The surface this nanobody covered lay across the strands of a cupin 2 conserved barrel domain-containing protein and spilled onto the neighbouring loops. It offered a mixture of aliphatic and aromatic side chains, some polar and charged groups, and stretches of exposed backbone. All the structures and outcomes here came from computation, and none from an experiment.

The target: MTPLGPPPAPGGSVHLLRMAAGTRIGSHTHPSAEYVRLLVGELETGGRRVGAGTSWHTPAGCAQGPHVAISDVQLLTVRLGPMGAFAEGG

The starting nanobody: QVQLVESGGGLVQPGGSLRLSCAASRSLYDFELLGWYRQAPGKERESVASHFIDFPPDYADSVKGRFTISRDNAKNTVYLQMNSLKPEDTAVYYCTTVDEEGYKFSWGQGTQVTVSS

The predicted pose of the binder on its target:
């Protein structure tokens, strides 16, 4: 995961996540609401296949994923608060 | 770079209302996120109200039902309507945006809200 810009003060983050084709991130939750936009590539998420331009929103504490990169992908992720135990993809 | 200017803060009694404004130097349609954060003295900055494009607003639990985020796209202005204010709402309030070009939070200078009897 490549952080974009300087890390914010506690309370939010923006990350550019890169996944090589075949990479999988298992189903997970965050303590803060999260917005994701698929910038490049194709991804399977929660059993549905999506392409560049797709976005989704996960309220705090709700599960998302699993995510499987169909091609090389880049994701913009925005979290409103602490990330918790979020692990870097790939 | 986007410029964000907050206004509308002030001193108000508990139970009162204020409306904060944030004028942006670019079209609001450019942003993935429009939001308000606040920081009380000695505390970490926290999300108050946020509006991710195409999704319903997110609110901190402490402000749900009392605060409303809104926008006027023609004026490139984001608002925070704050009702039923409490002393614990005392903080500097910051407008923020995120877009695909910068991939970071951009912040205004902040506006002080003080709730005191």

I have numbered each chain sequentially, without an antibody scheme. At the outset, the binder's CDR2 lay over the target's Tyr35 and the strand from Ser55 to His57, while CDR3 reached Val14, Leu39 and Val78. Framework Tyr37 of the binder hydrogen-bonded to the target's backbone at Gly11 and Leu80. Each candidate carried one mutation and was compared with the reference, the best design up to that point.

We began in CDR2 with F52Y, where the phenylalanine had rested against the target's Tyr35, His57, Val78 and Leu80. This candidate ranked far lower, and no reliable complex emerged. Tyrosine adds only a hydroxyl, so I inferred that this largely hydrophobic site lacked either room or a hydrogen-bond partner for it.

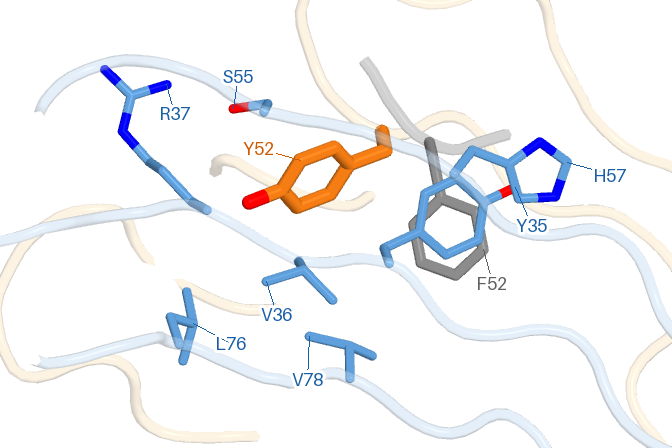
F52Y near target Tyr35, His57 and Val78, with the old side chain in gray, the new one in orange and target residues in blue. Dashes in these pictures mark polar contacts in a single prediction; the text goes by what most predictions agree on, which may be fewer bonds.

F55T replaced another CDR2 ring, one that had covered the target's Tyr35, Ser55, Trp56 and His57. Predicted binding was greatly reduced, and the binder could not be placed with confidence. Threonine, short and partly polar, probably covered too little of this aromatic patch.

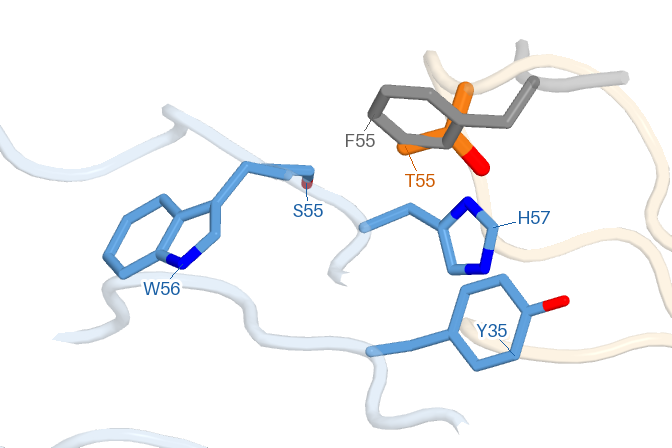
F55T beside target Tyr35, Ser55, Trp56 and His57.

In CDR3, F105I changed a residue that had lain on the target's Gly12, Ser13 and Val14. It underperformed badly in silico, leaving the binding mode uncertain. A flat ring can lie close against the backbone around a glycine, which branched isoleucine may have been unable to do.

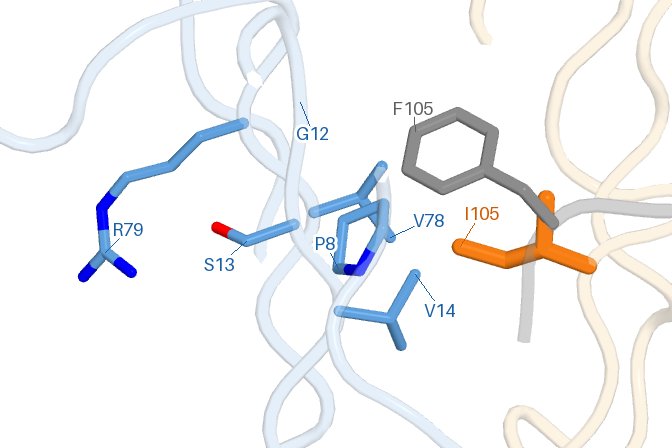
F105I, laid onto the earlier design's pose, near target Gly12, Ser13 and Val14.

F55L returned to the phenylalanine over the target's Tyr35 and Ser55 to His57. The candidate ranked higher and became the reference. Leucine kept Tyr35, Ser55 and Trp56 but let go of His57. The surroundings shifted too: the binder's Leu33 and Ser50 both met target Tyr35, the serine with a hydrogen bond, while binder Glu32 lost that tyrosine and its salt bridge to target Arg37. Leucine plausibly preserved the hydrophobic cover that threonine lacked, while letting its neighbours settle around Tyr35.

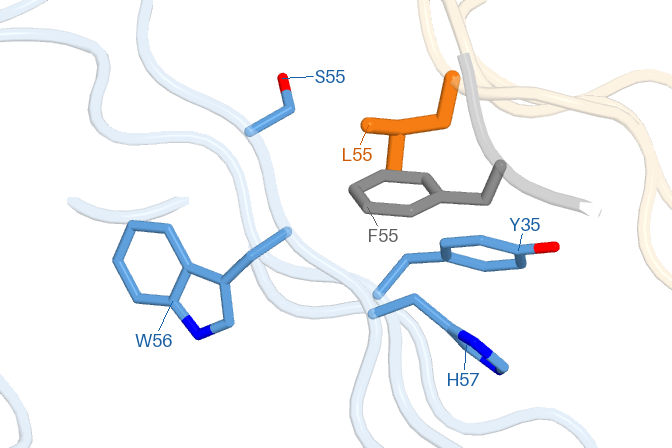
F55L beside target Tyr35, Ser55, Trp56 and His57.

With Leu55 carried forward, F105L altered the ring that now touched the target's Val78 as well as Gly12 to Val14. Predicted affinity decreased sharply, with no trustworthy arrangement of the two chains. Two aliphatic replacements had now fared alike, suggesting that the ring's shape and area mattered beyond simple hydrophobicity.

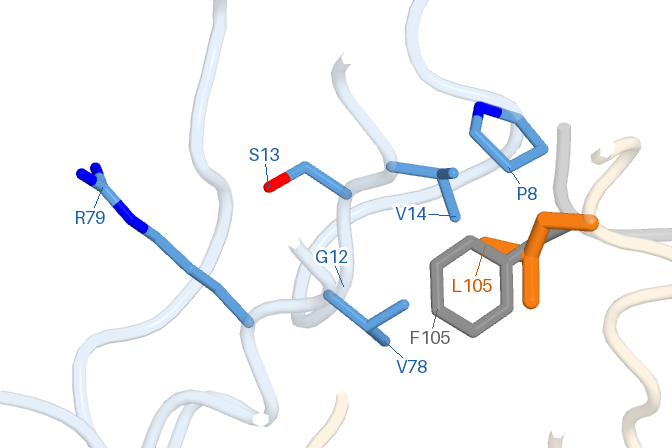
F105L near target Gly12, Ser13, Val14 and Val78.

S50E lengthened the CDR2 serine that had hydrogen-bonded to target Tyr35. It ranked worse. Glutamate touched Tyr35 and Leu80 but made no such bond. The binder picked up contacts near the target's N-terminus, yet lost others, including the bond from its Tyr37 to the Leu80 backbone. A larger, charged group probably fitted this hydrophobic neighbourhood poorly.

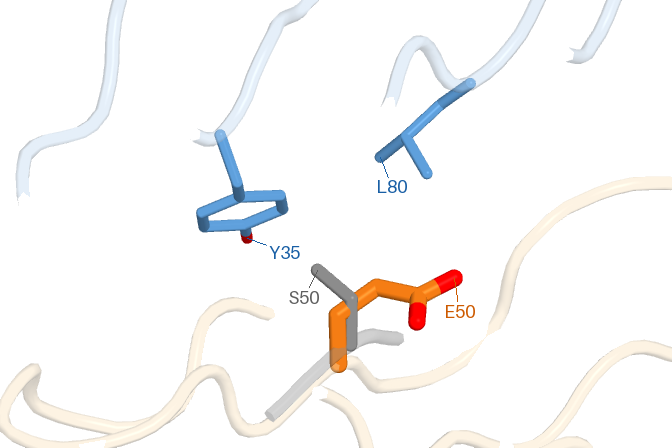
S50E next to target Tyr35 and Leu80.

K104A trimmed a CDR3 lysine that had only grazed target Val14. This candidate ranked much lower, and its docking was unresolved. So faint a contact did not explain so large a change.

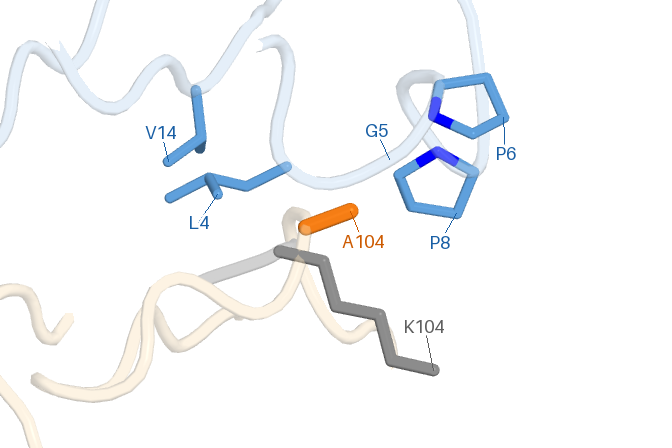
K104A near target Val14 and Pro8.

At the end of CDR2, D58Y replaced an aspartate that had leaned on target His57. Predicted binding was reduced. The tyrosine lay against target Leu80 instead, and binder Ser50 lost its packing on Tyr35. The acidic group may have suited the histidine better than a bulky neutral ring did.

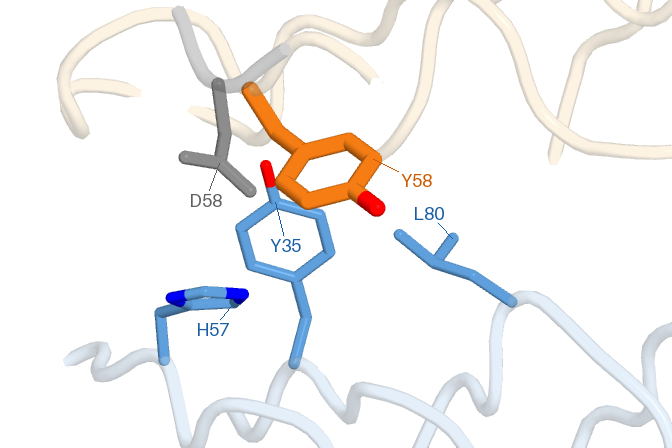
D58Y among target Tyr35, His57 and Leu80.

D54M changed another CDR2 aspartate, in marginal contact with target Ser55. In silico it underperformed by a wide margin, yielding no dependable complex. That contact was little help as an explanation, though the aspartate might have shaped the loop or complemented the target's nearby Arg37.

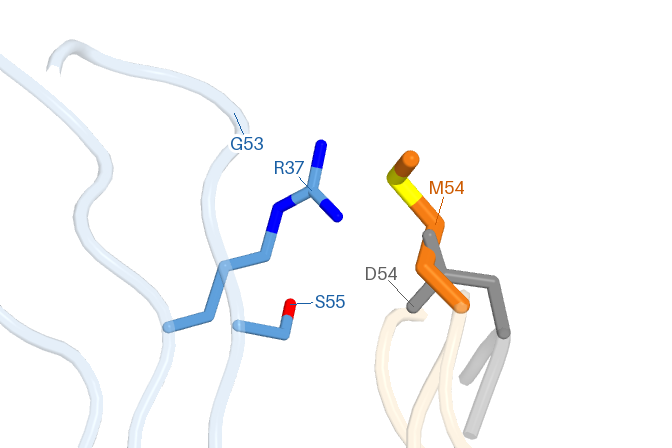
D54M near target Arg37, Gly53 and Ser55.

D54Y put a ring in place of that same aspartate at the edge of target Ser55. It ranked far worse, again without a settled position on the target. Both replacements were larger and uncharged, so I could not separate the cost of size from that of lost charge.

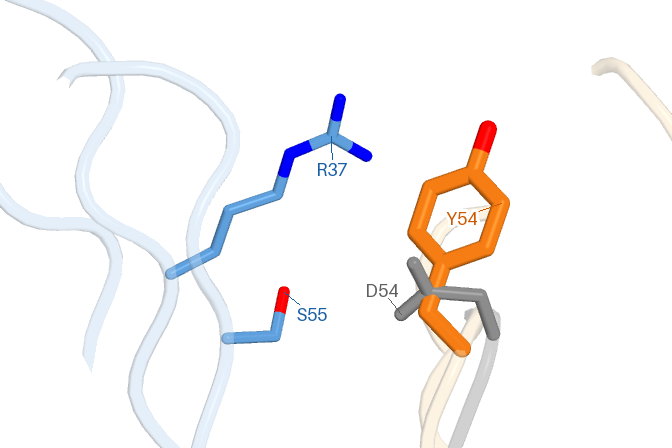
D54Y near target Arg37 and Ser55.

Next door, I53D introduced an acid where isoleucine had pressed against target Arg37. Predicted binding was essentially unchanged, and the reference stayed. The aspartate formed a salt bridge with Arg37 and a hydrogen bond with target Ser55, while binder Ser50 traded its side-chain bond to Tyr35 for one through its backbone. The new polar contacts perhaps only repaid the cost of shedding water and losing hydrophobic packing.

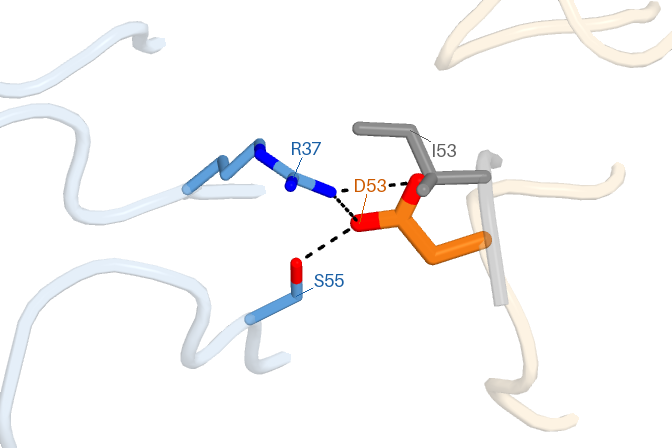
I53D beside target Arg37 and Ser55.

D58E added one methylene to the aspartate against target His57. Predicted affinity increased, and Glu58 joined Leu55 in the reference. Glutamate kept His57 and also reached target Tyr35, while the binder's Tyr37 regained its hydrogen bond to the Gly11 backbone. Unlike tyrosine, it retained the charge, and I inferred that the extra reach improved the fit.

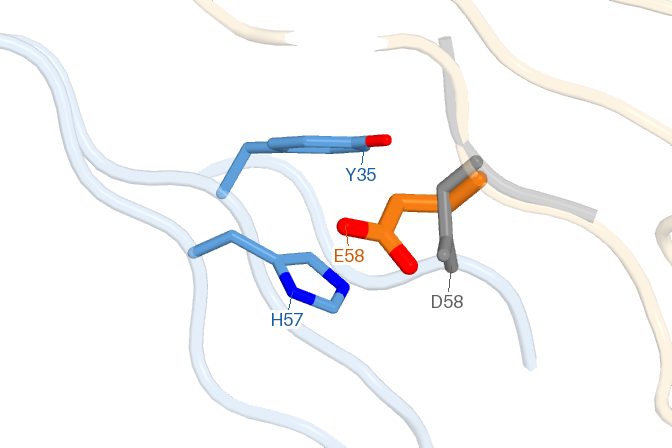
D58E beside target Tyr35 and His57.

K104G removed the lysine side chain that had skimmed target Val14. The ranking held about level, so the mutation was not kept. Glycine remained just as peripheral, and binder Tyr103 lost touch with target Leu76. Evidently the lysine was dispensable. Glycine can adopt backbone angles that alanine cannot, but the contacts left their different outcomes unexplained.

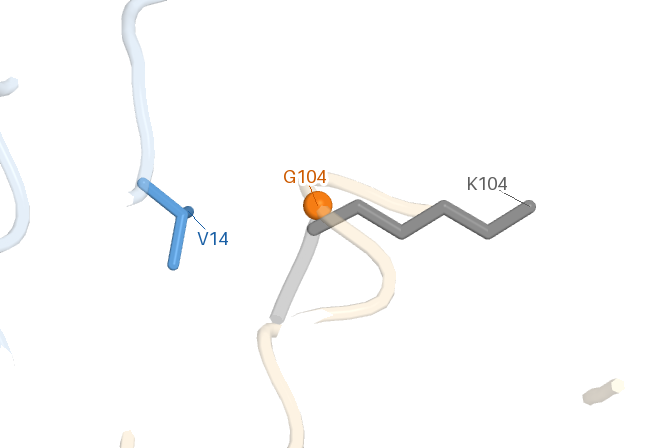
K104G near target Val14.

L55V shortened the leucine lying on the target's Tyr35, Ser55 and Trp56. This candidate ranked lower. Valine touched the same residues, but binder Tyr37 came away from Gly11 and Ser50 lost its packing on Tyr35, while binder Arg45 picked up target Pro8 and Ala9. Like threonine, valine is short and branches close to the backbone, a shape that seemed to suit this patch poorly.

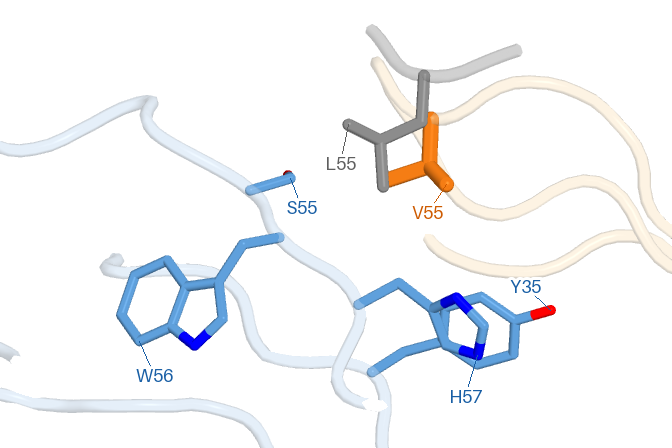
L55V beside target Tyr35, Ser55, Trp56 and His57.

In CDR3, Y103Q replaced a tyrosine that had contacted the target's Leu16 and Leu76. It outperformed the reference in silico and took its place. Glutamine kept only Leu16, and no new contact accounted for the gain. A slimmer polar side chain may simply have sat more comfortably there.

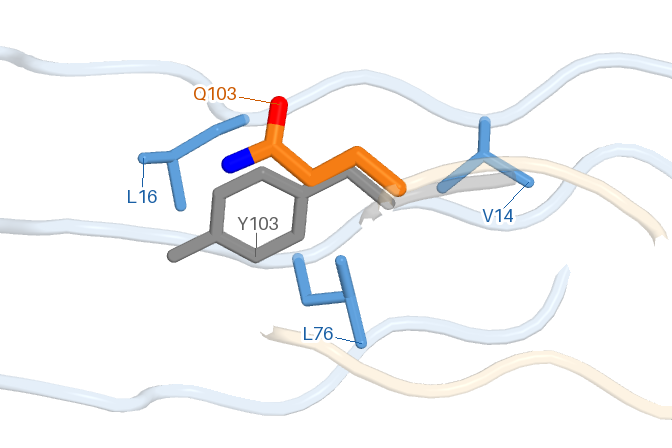
Y103Q near target Val14, Leu16 and Leu76.

In CDR1, L33D put a charge where leucine had nestled against target Tyr35. Predicted affinity fell steeply, and no convincing bound structure was found. The likely cost was a carboxylate stripped of water in hydrophobic surroundings.

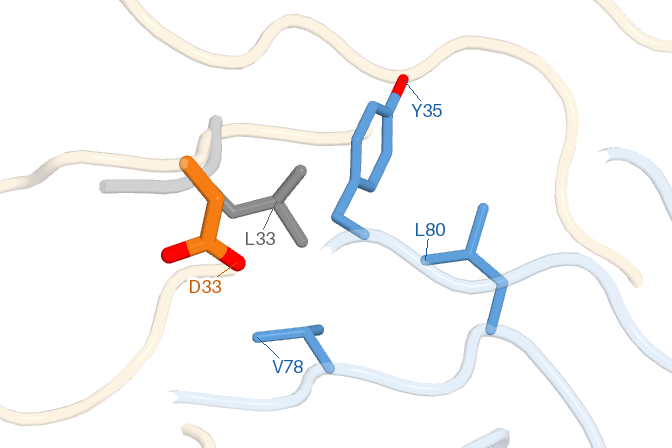
L33D, laid onto the earlier design's pose, near target Tyr35, Val78 and Leu80.

The best design overall therefore carried F55L, D58E and Y103Q. It ranked far higher than the start, and its interface was predicted with confidence.

Its sequence: QVQLVESGGGLVQPGGSLRLSCAASRSLYDFELLGWYRQAPGKERESVASHFIDLPPEYADSVKGRFTISRDNAKNTVYLQMNSLKPEDTAVYYCTTVDEEGQKFSWGQGTQVTVSS

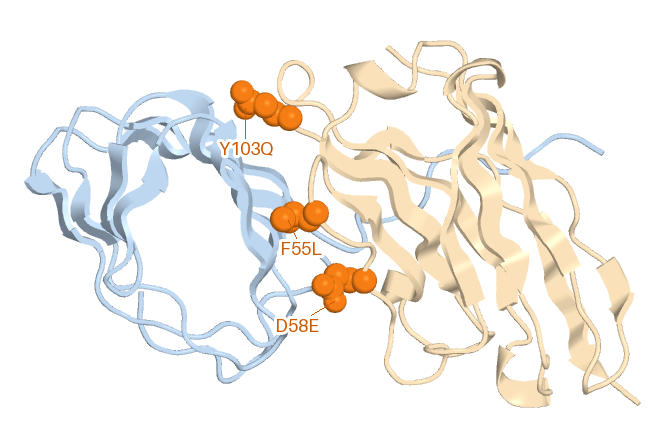
The whole final complex, with the target in pale blue, the binder in pale orange and side chains that differ from the start as orange spheres.

So what did this target want? The predictions favored close packing around its Tyr35, supplied by the binder's hydrophobic Leu33, Phe52 and Leu55, together with a small hydrogen-bonding Ser50. They favored a second ring, binder Phe105, across target Gly12 to Val14 and Val78. Binder Val98 and Tyr37, never varied, added contacts with the target's valines and Leu80.

Acids were favored at two binder positions: Glu58 against target His57, and Asp54, which in the final model formed a salt bridge with target Arg37. Glutamine was preferred to tyrosine at 103, and position 53 accepted either isoleucine or aspartate.

The predictions argued against acids at binder positions 33 and 50, a hydroxyl on ring 52, short branched residues at 55, large neutral residues at 54 and 58, aliphatic substitutes at 105 and, for unclear reasons, alanine at 104. Throughout, they favored side chains of the right shape and reach over those that merely added contacts.